The target was a YbjN domain-containing protein from Glycomyces.

Target sequence: MSWTDLVHETEGLLAAFQGRPPSLEAVAIHQVSVNADGWEVRVRFDLREFPAQPPAKWATRYANTVQLDLGLGNLSRLAVTGVLRPVGPGRITIGGDRVNGIELAVAAGDFRVEAFGEVAMLRSLSAYLRGAGCFD

Starting minibinder sequence: ENVVNVILEFSKDKNGKKKRKKLRAKIRSPGGEMKRFSKKPDFSPIYFNLEKGTAVIYPLNWFDIEEEEEEE

Predicted structure:
């Protein structure tokens, strides 16, 4: 059982990874957003892994990095704590079940997110070339 | 460094509408102490940028308010 069993709209992600869910360990976390109007928290991050047989559209643009935007909606609780600064790799944990509710935890350095909600969804799946802009 | 402490709890009333049960939000920035609190059920989005270590809150008007739990 994997974290993708708890998250809606992961069919494209699983197809890109040949049916094997990618790890949420050692991910590069870019942004966490809290939208109280929609009772949702979102995490945007890069995976450590890149599929060995990527979709043609990713290969055509020479992508080497997969980026996800995961949302947890209909929140009943949320805690964002710690120190907000540029940090190295982080970890995302998704637990619970679709009937009783979904737990989302994010850890990056001293920065922590702990959230509980009713529905988790993959909001965005994309790929890009990281490091290409380092020309002086 | 920006120190972040945002704690939100939500509940539903007897009609099933979401209702804020507890709200506490405090964010400090490197250029000075900055505290934020949403007074409304529809408070603005908060964006925590871990690439730059910054936070953006809308609307940009803010003040330091501790709000006790409303009658339940």
């Amino acid at each position: 059982m994997s974290w993708t069993d708890l998250v809606h709209e992961t069919e494209g992600l699983l197809a890109a990874f040949q049916g094997r869910p990618p790890s949420l360990e050692a991910v590069a976390i870019h942004q966490v957003s809290v939208n109280a109007d929609g009772w949702e928290v979102r995490v945007r991050f890069d995976l450590r892994e890149f599929p060995a047989q990527p979709p043609a559209k990713w290969a055509t643009r020479y992508a080497n990095t997969v980026q996800l935007d995961l949302g947890l909606g209909n929140l009943s609780r949320l805690a964002v704590t710690g120190v907000l600064r540029p940090v190295g790799p982080g970890r995302i944990t998704i637990g619970g079940d679709r009937v009783n509710g979904i737990e989302l935890a994010v850890a990056a350095g001293d920065f922590r997110v702990e959230a509980f909600g009713e529905v988790a969804m993959l909001r965005s799946l994309s790929a890009y070339l990281r490091g290409a802009g380092c020309f002086d | 460094e920006n120190v972040v402490n945002v704690i939100l709890e939500f509940s539903k009333d007897k009609n099933g509408k979401k209702k804020r049960k507890k709200l506490r939000a405090k964010i400090r920035s490197p250029g000075g102490e900055m505290k934020r609190f949403s007074k409304k059920p529809d408070f603005s989005p908060i964006y925590f940028n871990l690439e730059k270590g910054t936070a953006v809150i809308y609307p940009l008007n803010w003040f330091d308010i501790e709000e006790e739990e409303e009658e339940e």

All structures and binding outcomes described here were computed, and none was measured in an experiment.

The first trial applied V6I+I46M to the starting binder, which served as the working design. V6 and I46, on separate strands, formed backbone hydrogen bonds with target V80 and V34, respectively. The prediction for the pair was that binding stayed about level, and neither change was kept. The variant could not be placed reliably on the target, so its contacts remained unknown.

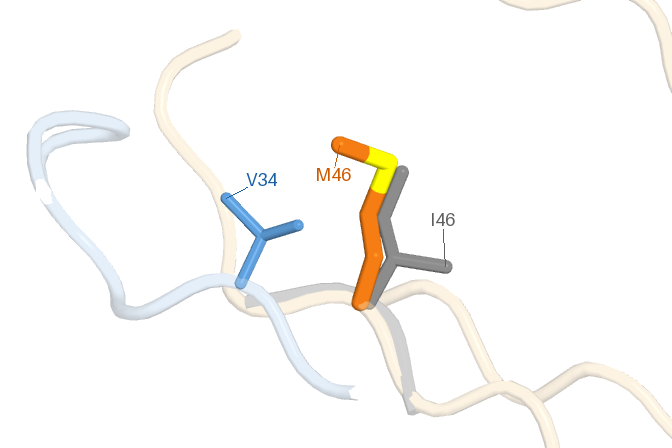
I46M beside target V34, with the old side chain in gray, the new one in orange and the target in blue. The close-ups each come from a single predicted structure, whose polar contacts are dashed; the text follows the consensus of the predictions, so the two can differ.

The second trial tested N2Y+K18H. N2 shared a backbone hydrogen bond with target L84, while K18 lay against target W39 and N74 and hydrogen-bonded to N74 and L75. Set against the working design, the variant was indistinguishable in predicted binding and was put aside. Y2 added packing on L84, and H18 kept the lysine's packing and its bond to L75 but lost those to N74. A gain and a loss may have cancelled.

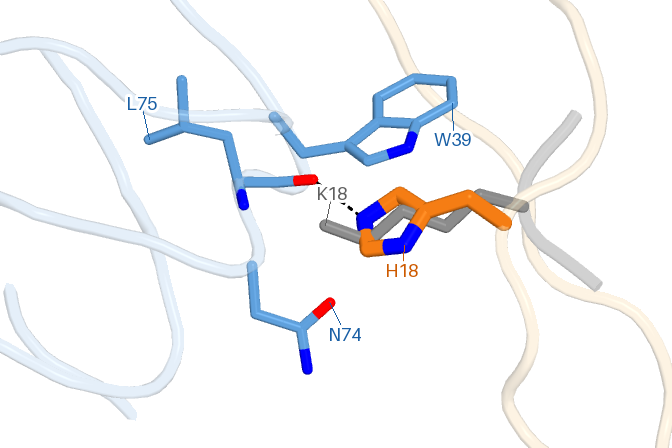
K18H with target W39, N74 and L75.

In S44I+F48V, the serine had only grazed target V34, whereas F48 paired with the backbone of target V32 and rested against V32, V80, L84 and F111. The changes were predicted to make a looser binder and were dropped. No dependable model of the complex emerged, but valine was plausibly too small to cover this hydrophobic patch.

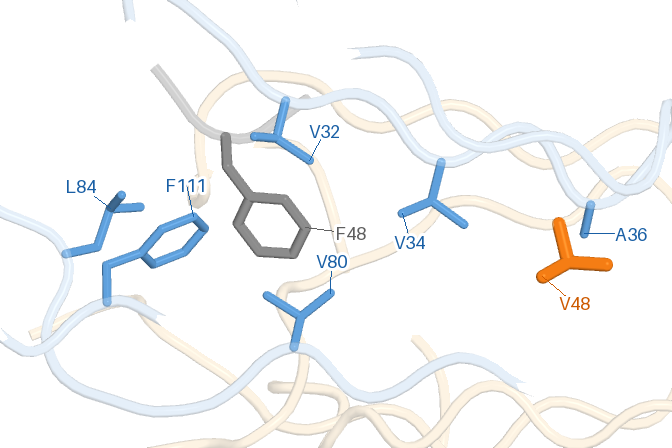
F48V, laid onto the earlier design's pose, among target V32, V80, L84 and F111.

V4S+G53W altered a valine that touched target V80 and L84 and bonded to the backbone of G82, and a glycine at the fringe of target L84, R85 and P86. With these changes, binding was expected to weaken, and the working design stood. The variant's position was uncertain; lost hydrophobic contact or crowding by tryptophan could each have contributed.

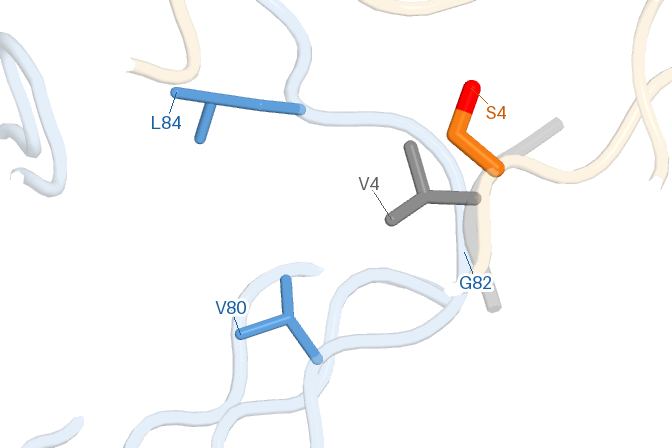
V4S with target V80, G82 and L84.

K18M+F43E replaced the lysine bonded to target N74 and L75 and a loop phenylalanine resting on target A36. Predicted binding went down, and the pair was discarded. The new contacts could not be established, although methionine lacks lysine's hydrogen-bond donor, and glutamate may have added unfavorable charge near target D37, which was already close to binder D42.

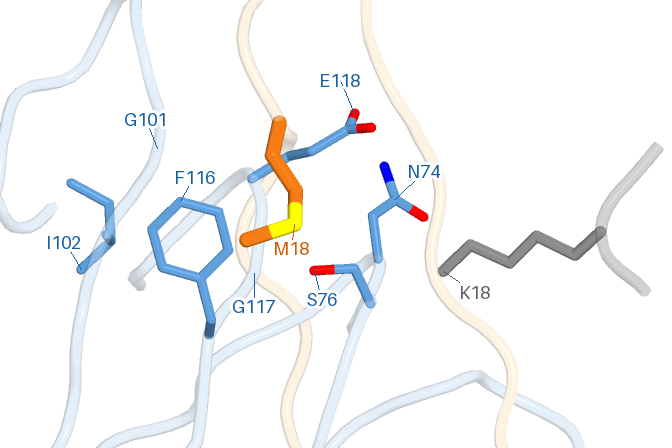
K18M, laid onto the earlier design's pose, near target N74, S76 and E118.

The sixth trial combined V4S+K18W+R20W+F43W. On the target, V4 had contacted V80 and L84, K18 the region of W39 and N74, and F43 A36, while R20 scarcely reached W39. Compared with the working design, the variant had inferior computed binding and was not kept. Without a trustworthy structure, the loss could not be traced to any one change.

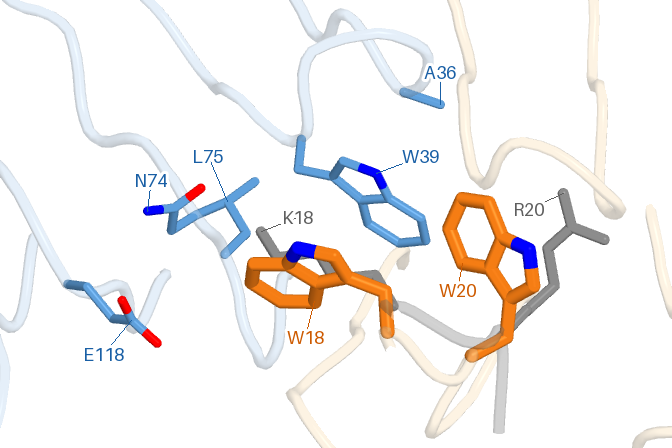
K18W+R20W, laid onto the earlier design's pose, near target W39, N74 and L75.

N5F+E51T involved an asparagine that brushed target V80 and T81 and a glutamate that lay against target H30 and hydrogen-bonded to it. The modelled binder was neither tighter nor looser, so the working design remained. Its placement was too doubtful to show whether threonine still engaged H30.

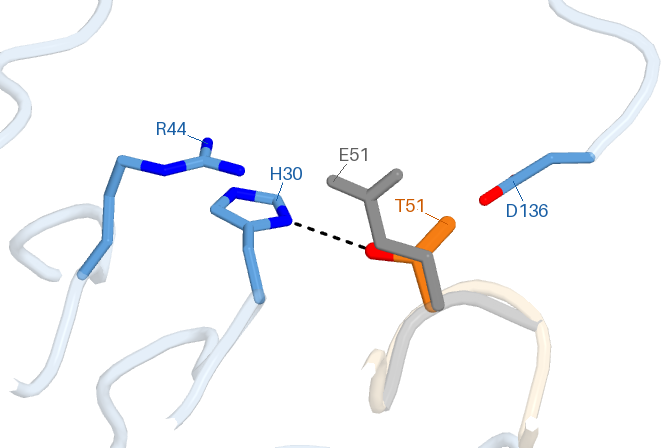
E51T with target H30, R44 and D136.

V6L+E51D revisited the valine paired with the backbone of target V80 and the glutamate on target H30. When these changes were applied, binding was predicted to strengthen, and the variant became the working design. L6 kept the backbone bond and added side-chain packing on V80, D51 preserved the H30 contacts, and binder N2 now leaned on target L84. Leucine's longer reach was a plausible cause, though neither change was tested alone.

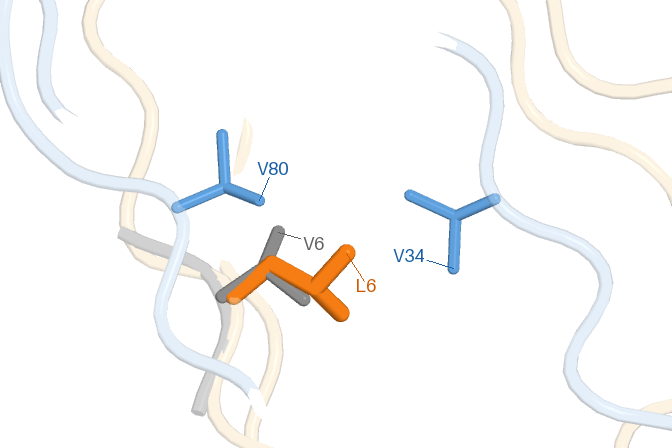
V6L with target V34 and V80.

K18T+L50P changed the lysine beside target W39, N74 and L75, and a leucine that nestled among target I29, H30, L84 and F111 and bonded to the H30 backbone. Predicted binding fell sharply, and the pair was rejected. No reliable complex was obtained. Proline has no amide hydrogen and restricts the backbone, so it may have disrupted the pairing with H30, while threonine may have been too short to replace lysine.

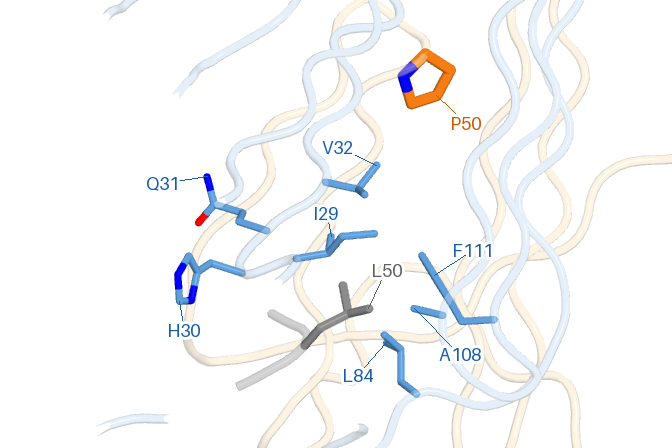
L50P, laid onto the earlier design's pose, among target I29, H30, L84 and F111.

The tenth trial introduced E1G+K18T+Y47S+G53S. E1 had touched target V83, K18 target W39 and N74, and Y47 target Q31 and S33, while G53 bordered the target's L84 loop. Against the working design, modelled binding was inferior, and the changes were dropped. The binding mode was unresolved, but shortening several contacting side chains together probably removed useful surface.

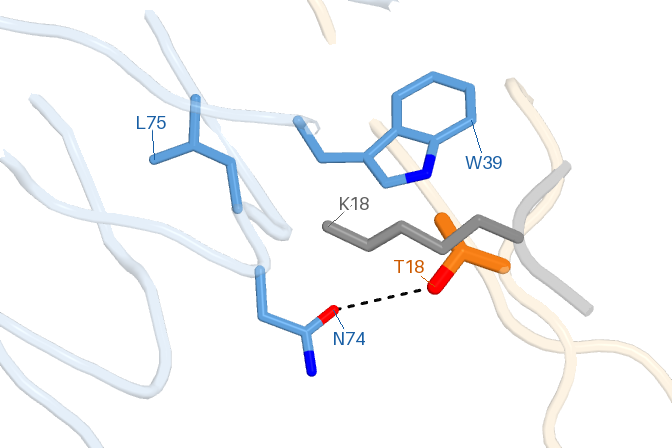
K18T with target W39, N74 and L75.

In F10W+N49A, the phenylalanine had sat against target W39, L75 and S76, and the asparagine had only skimmed target H30 and L84. The prediction was a looser binder, which was not retained. W10 kept its backbone bond to S76 and extended its packing to target A36, R77 and L78, while A49 stayed peripheral. These broader contacts did not explain the decline.

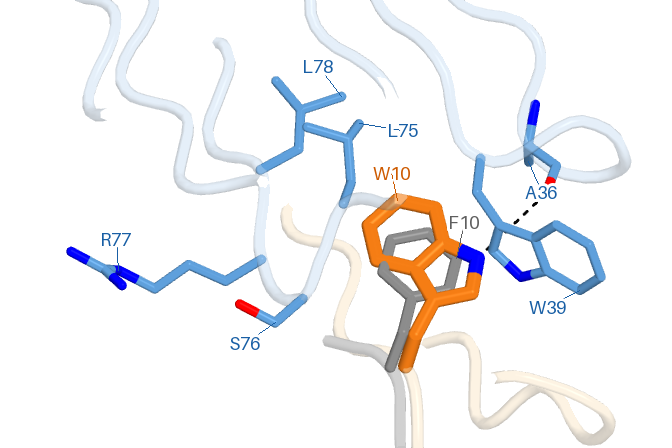
F10W with target A36, W39, L75, S76, R77 and L78.

V4L+L8Q altered the binder's first strand, where V4 met target V80 and L84, and L8 met target L78 through both backbone and side chain. Binding was expected to weaken, and the working design stood. The variant's contacts were uncertain, but a polar glutamine may have suited L78 poorly, or leucine may have crowded position 4.

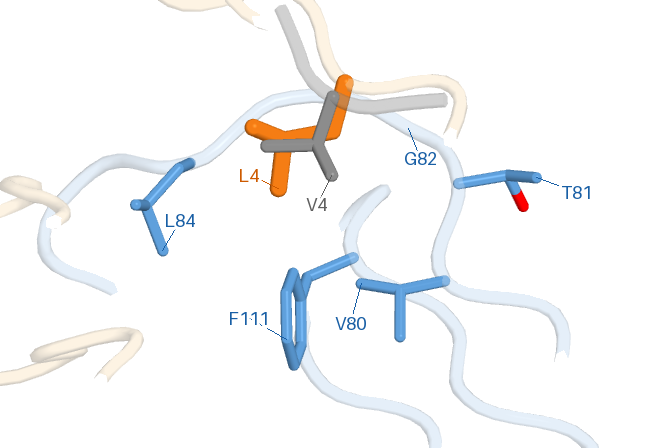
V4L with target V80, G82, L84 and F111.

Next came N2L+L8I+P45K+N49D. N2 and L8 had backbone bonds and packing with target L84 and L78, respectively; P45 touched target N35, and N49 was marginal. Predicted binding went up, and all four changes were carried forward. L2, K45 and D49 kept their predecessors' contacts, whereas I8 showed only the backbone bond in this model. Binder S44 gained a backbone bond to target A36, although V4 lost its packing on L84 and K18 its bond to target L75. Removing proline may have let the strand pairing extend, but that change was not isolated.

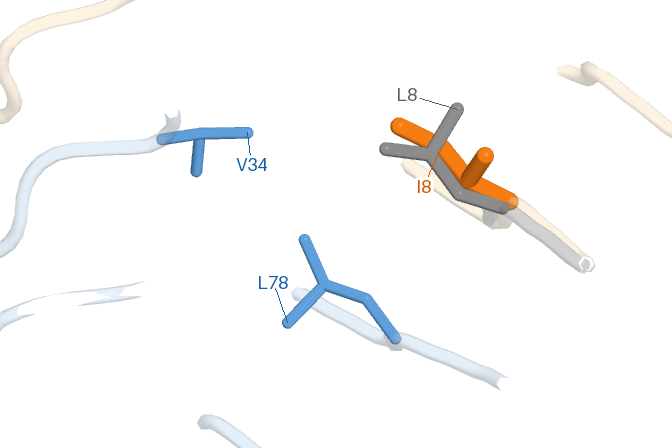
L8I with target V34 and L78.

R20I+Y47T replaced an arginine that by then formed a salt bridge with target D37 and a tyrosine lying across target Q31 and S33. Set against the working design, the variant had superior predicted binding and succeeded it. T47 retained Q31, and both I20 and I8 settled against target W39. Binder K18 left W39 and regained bonds to the backbone of target N74 and L75, while K45 left target N35. Hydrophobic cover for W39 may have outweighed the lost salt bridge.

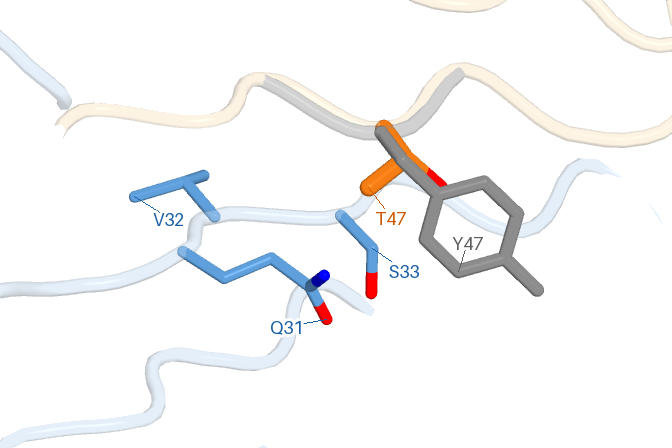
Y47T with target Q31, V32 and S33.

K18I+G53D changed the lysine bonded to target N74 and L75 and the glycine beside the target's L84 loop. The computed result was a looser binder, and it was set aside. D53 packed against target L84 and R85 and bonded to the R85 backbone, while binder F10 reached target R77 and binder K12 formed a salt bridge with target E118. I18 touched target W39 and N74 but made no hydrogen bonds, a loss that may have exceeded those gains.

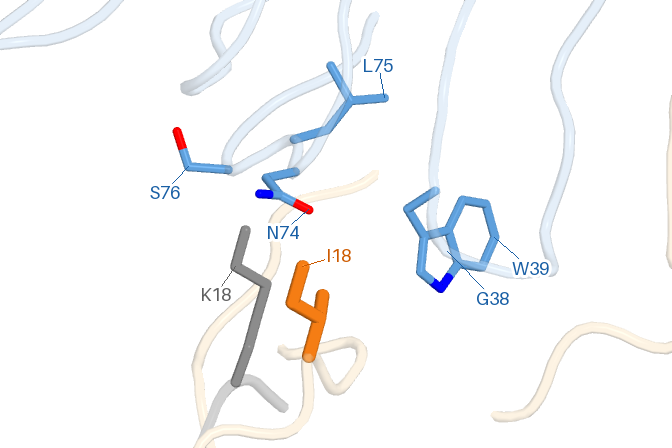
K18I with target W39, N74, L75 and S76.

In I7E+A25L, the isoleucine had rested on target A79, and the alanine had no consistent target contact. With these changes, binding was predicted to strengthen, and both were adopted. E7 merely grazed target L78, and L25 remained off the interface. Binder V4 shifted from target V80 to L84 and N5 gained target T81, while F48 and L50 lost packing on target F111 and H30, respectively. The contacts offered no clear reason for the improvement.

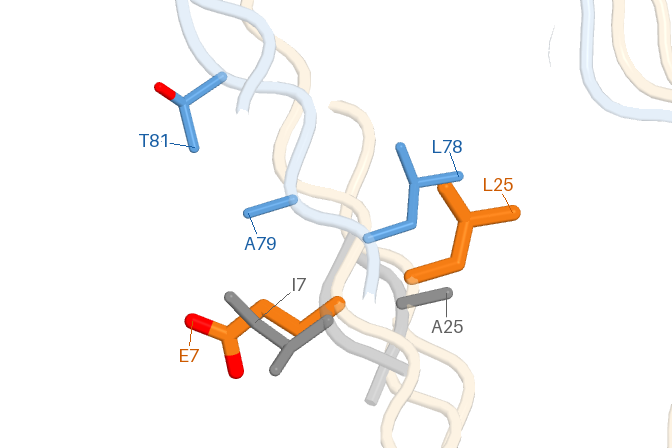
I7E+A25L with target L78, A79 and T81.

E1R+L2M+P41Q+L50V altered the binder's loops. E1 had touched target V83 and formed a salt bridge with R85; L2 lay on target L84, P41 on target W39, and L50 on target I29 and F111. Predicted binding went down, and nothing was kept. R1 placed a positive charge near R85, M2 kept only its backbone bond, and Q41 and I8 were out of contact with W39, although V50 added packing on target H30 and R85. Charge repulsion and a less covered W39 were both plausible causes.

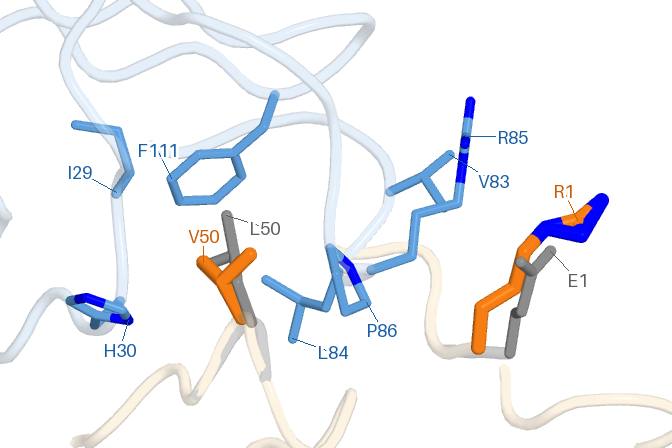
L50V+E1R with target I29, H30, V83, R85 and F111.

L23H+A55G concerned strand residues that only just reached target W39 and L84, respectively. Compared with the working design, the variant was far inferior in predicted binding and was rejected. H23 made no lasting target contact, G55 stayed marginal, and binder I8 lost the packing it had by then acquired on target L78. Such small differences hardly explained the drop; a polar histidine and a flexible glycine may instead have unsettled the binder's fold.

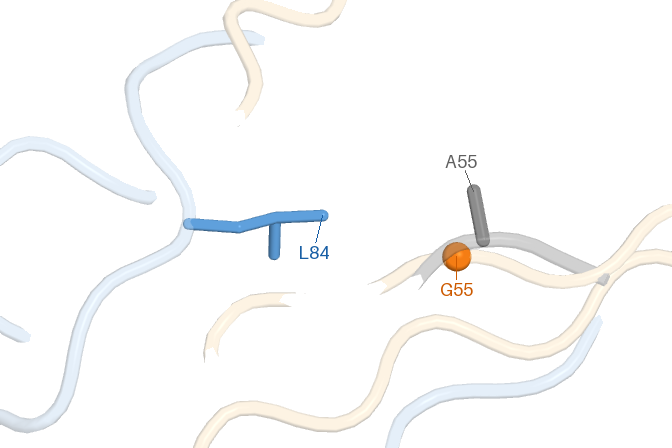
A55G beside target L84.

K26R+W62G changed a strand residue and a loop residue, neither in regular contact with the target. The variant was predicted to be neither tighter nor looser and was not adopted. R26 and G62 also stayed clear of the target, consistent with a minor role in binding.

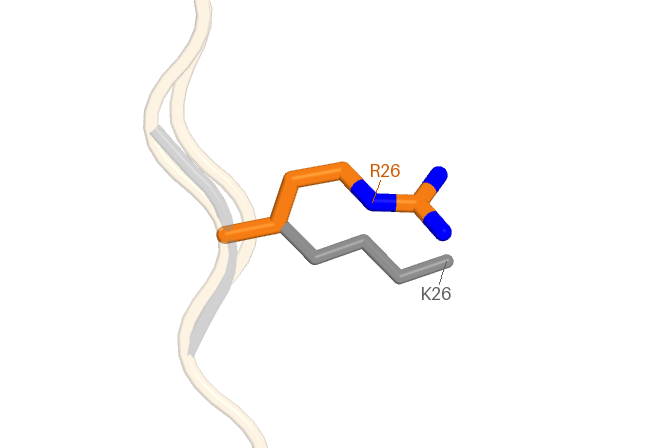
K26R, with no target residue close enough to be drawn.

The best design overall was the working design from the sixteenth trial, carrying N2L+V6L+I7E+L8I+R20I+A25L+P45K+Y47T+N49D+E51D. Its predicted binding was far better than that of the start, and its interface was modelled with confidence.

Final sequence: ELVVNLEIEFSKDKNGKKKIKKLRLKIRSPGGEMKRFSKKPDFSKITFDLDKGTAVIYPLNWFDIEEEEEEE

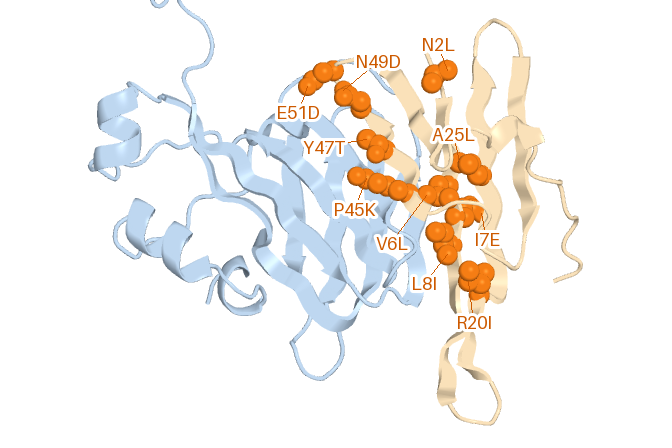
The final complex, with the target in pale blue, the binder in pale orange and side chains that differ from the start as orange spheres.

Taken together, the predictions favored a binder that paired its backbone with two stretches of the target. Binder positions 2, 4, 6, 8 and 10 ran along target L84 to S76, and positions 44, 46, 48 and 50 along target A36 to H30. Hydrophobic side chains supported this pairing: binder L2, V4, L6, F48 and L50 covered the patch of target I29, V80, L84 and F111, while binder I8, F10, I20, P41 and F43 surrounded target W39. The favored polar residues were glutamate at position 1 for target R85, aspartate at 51 for target H30, and a hydrogen-bond donor at 18, where lysine ultimately reached target N74, L75, S76 and E118.

Because changes always came in groups, the preferences at single positions remained inferences. With that caution, the predictions argued against shrinking F48 or enlarging F10, against replacing V4, L50 or G53, and against a positive charge at position 1, a polar residue at 8, or a short or hydrophobic one at 18. The largest predicted losses accompanied K18T+L50P and L23H+A55G, which favored keeping proline out of the paired backbone and preserving the nonpolar strand residues that probably supported the binder's own fold.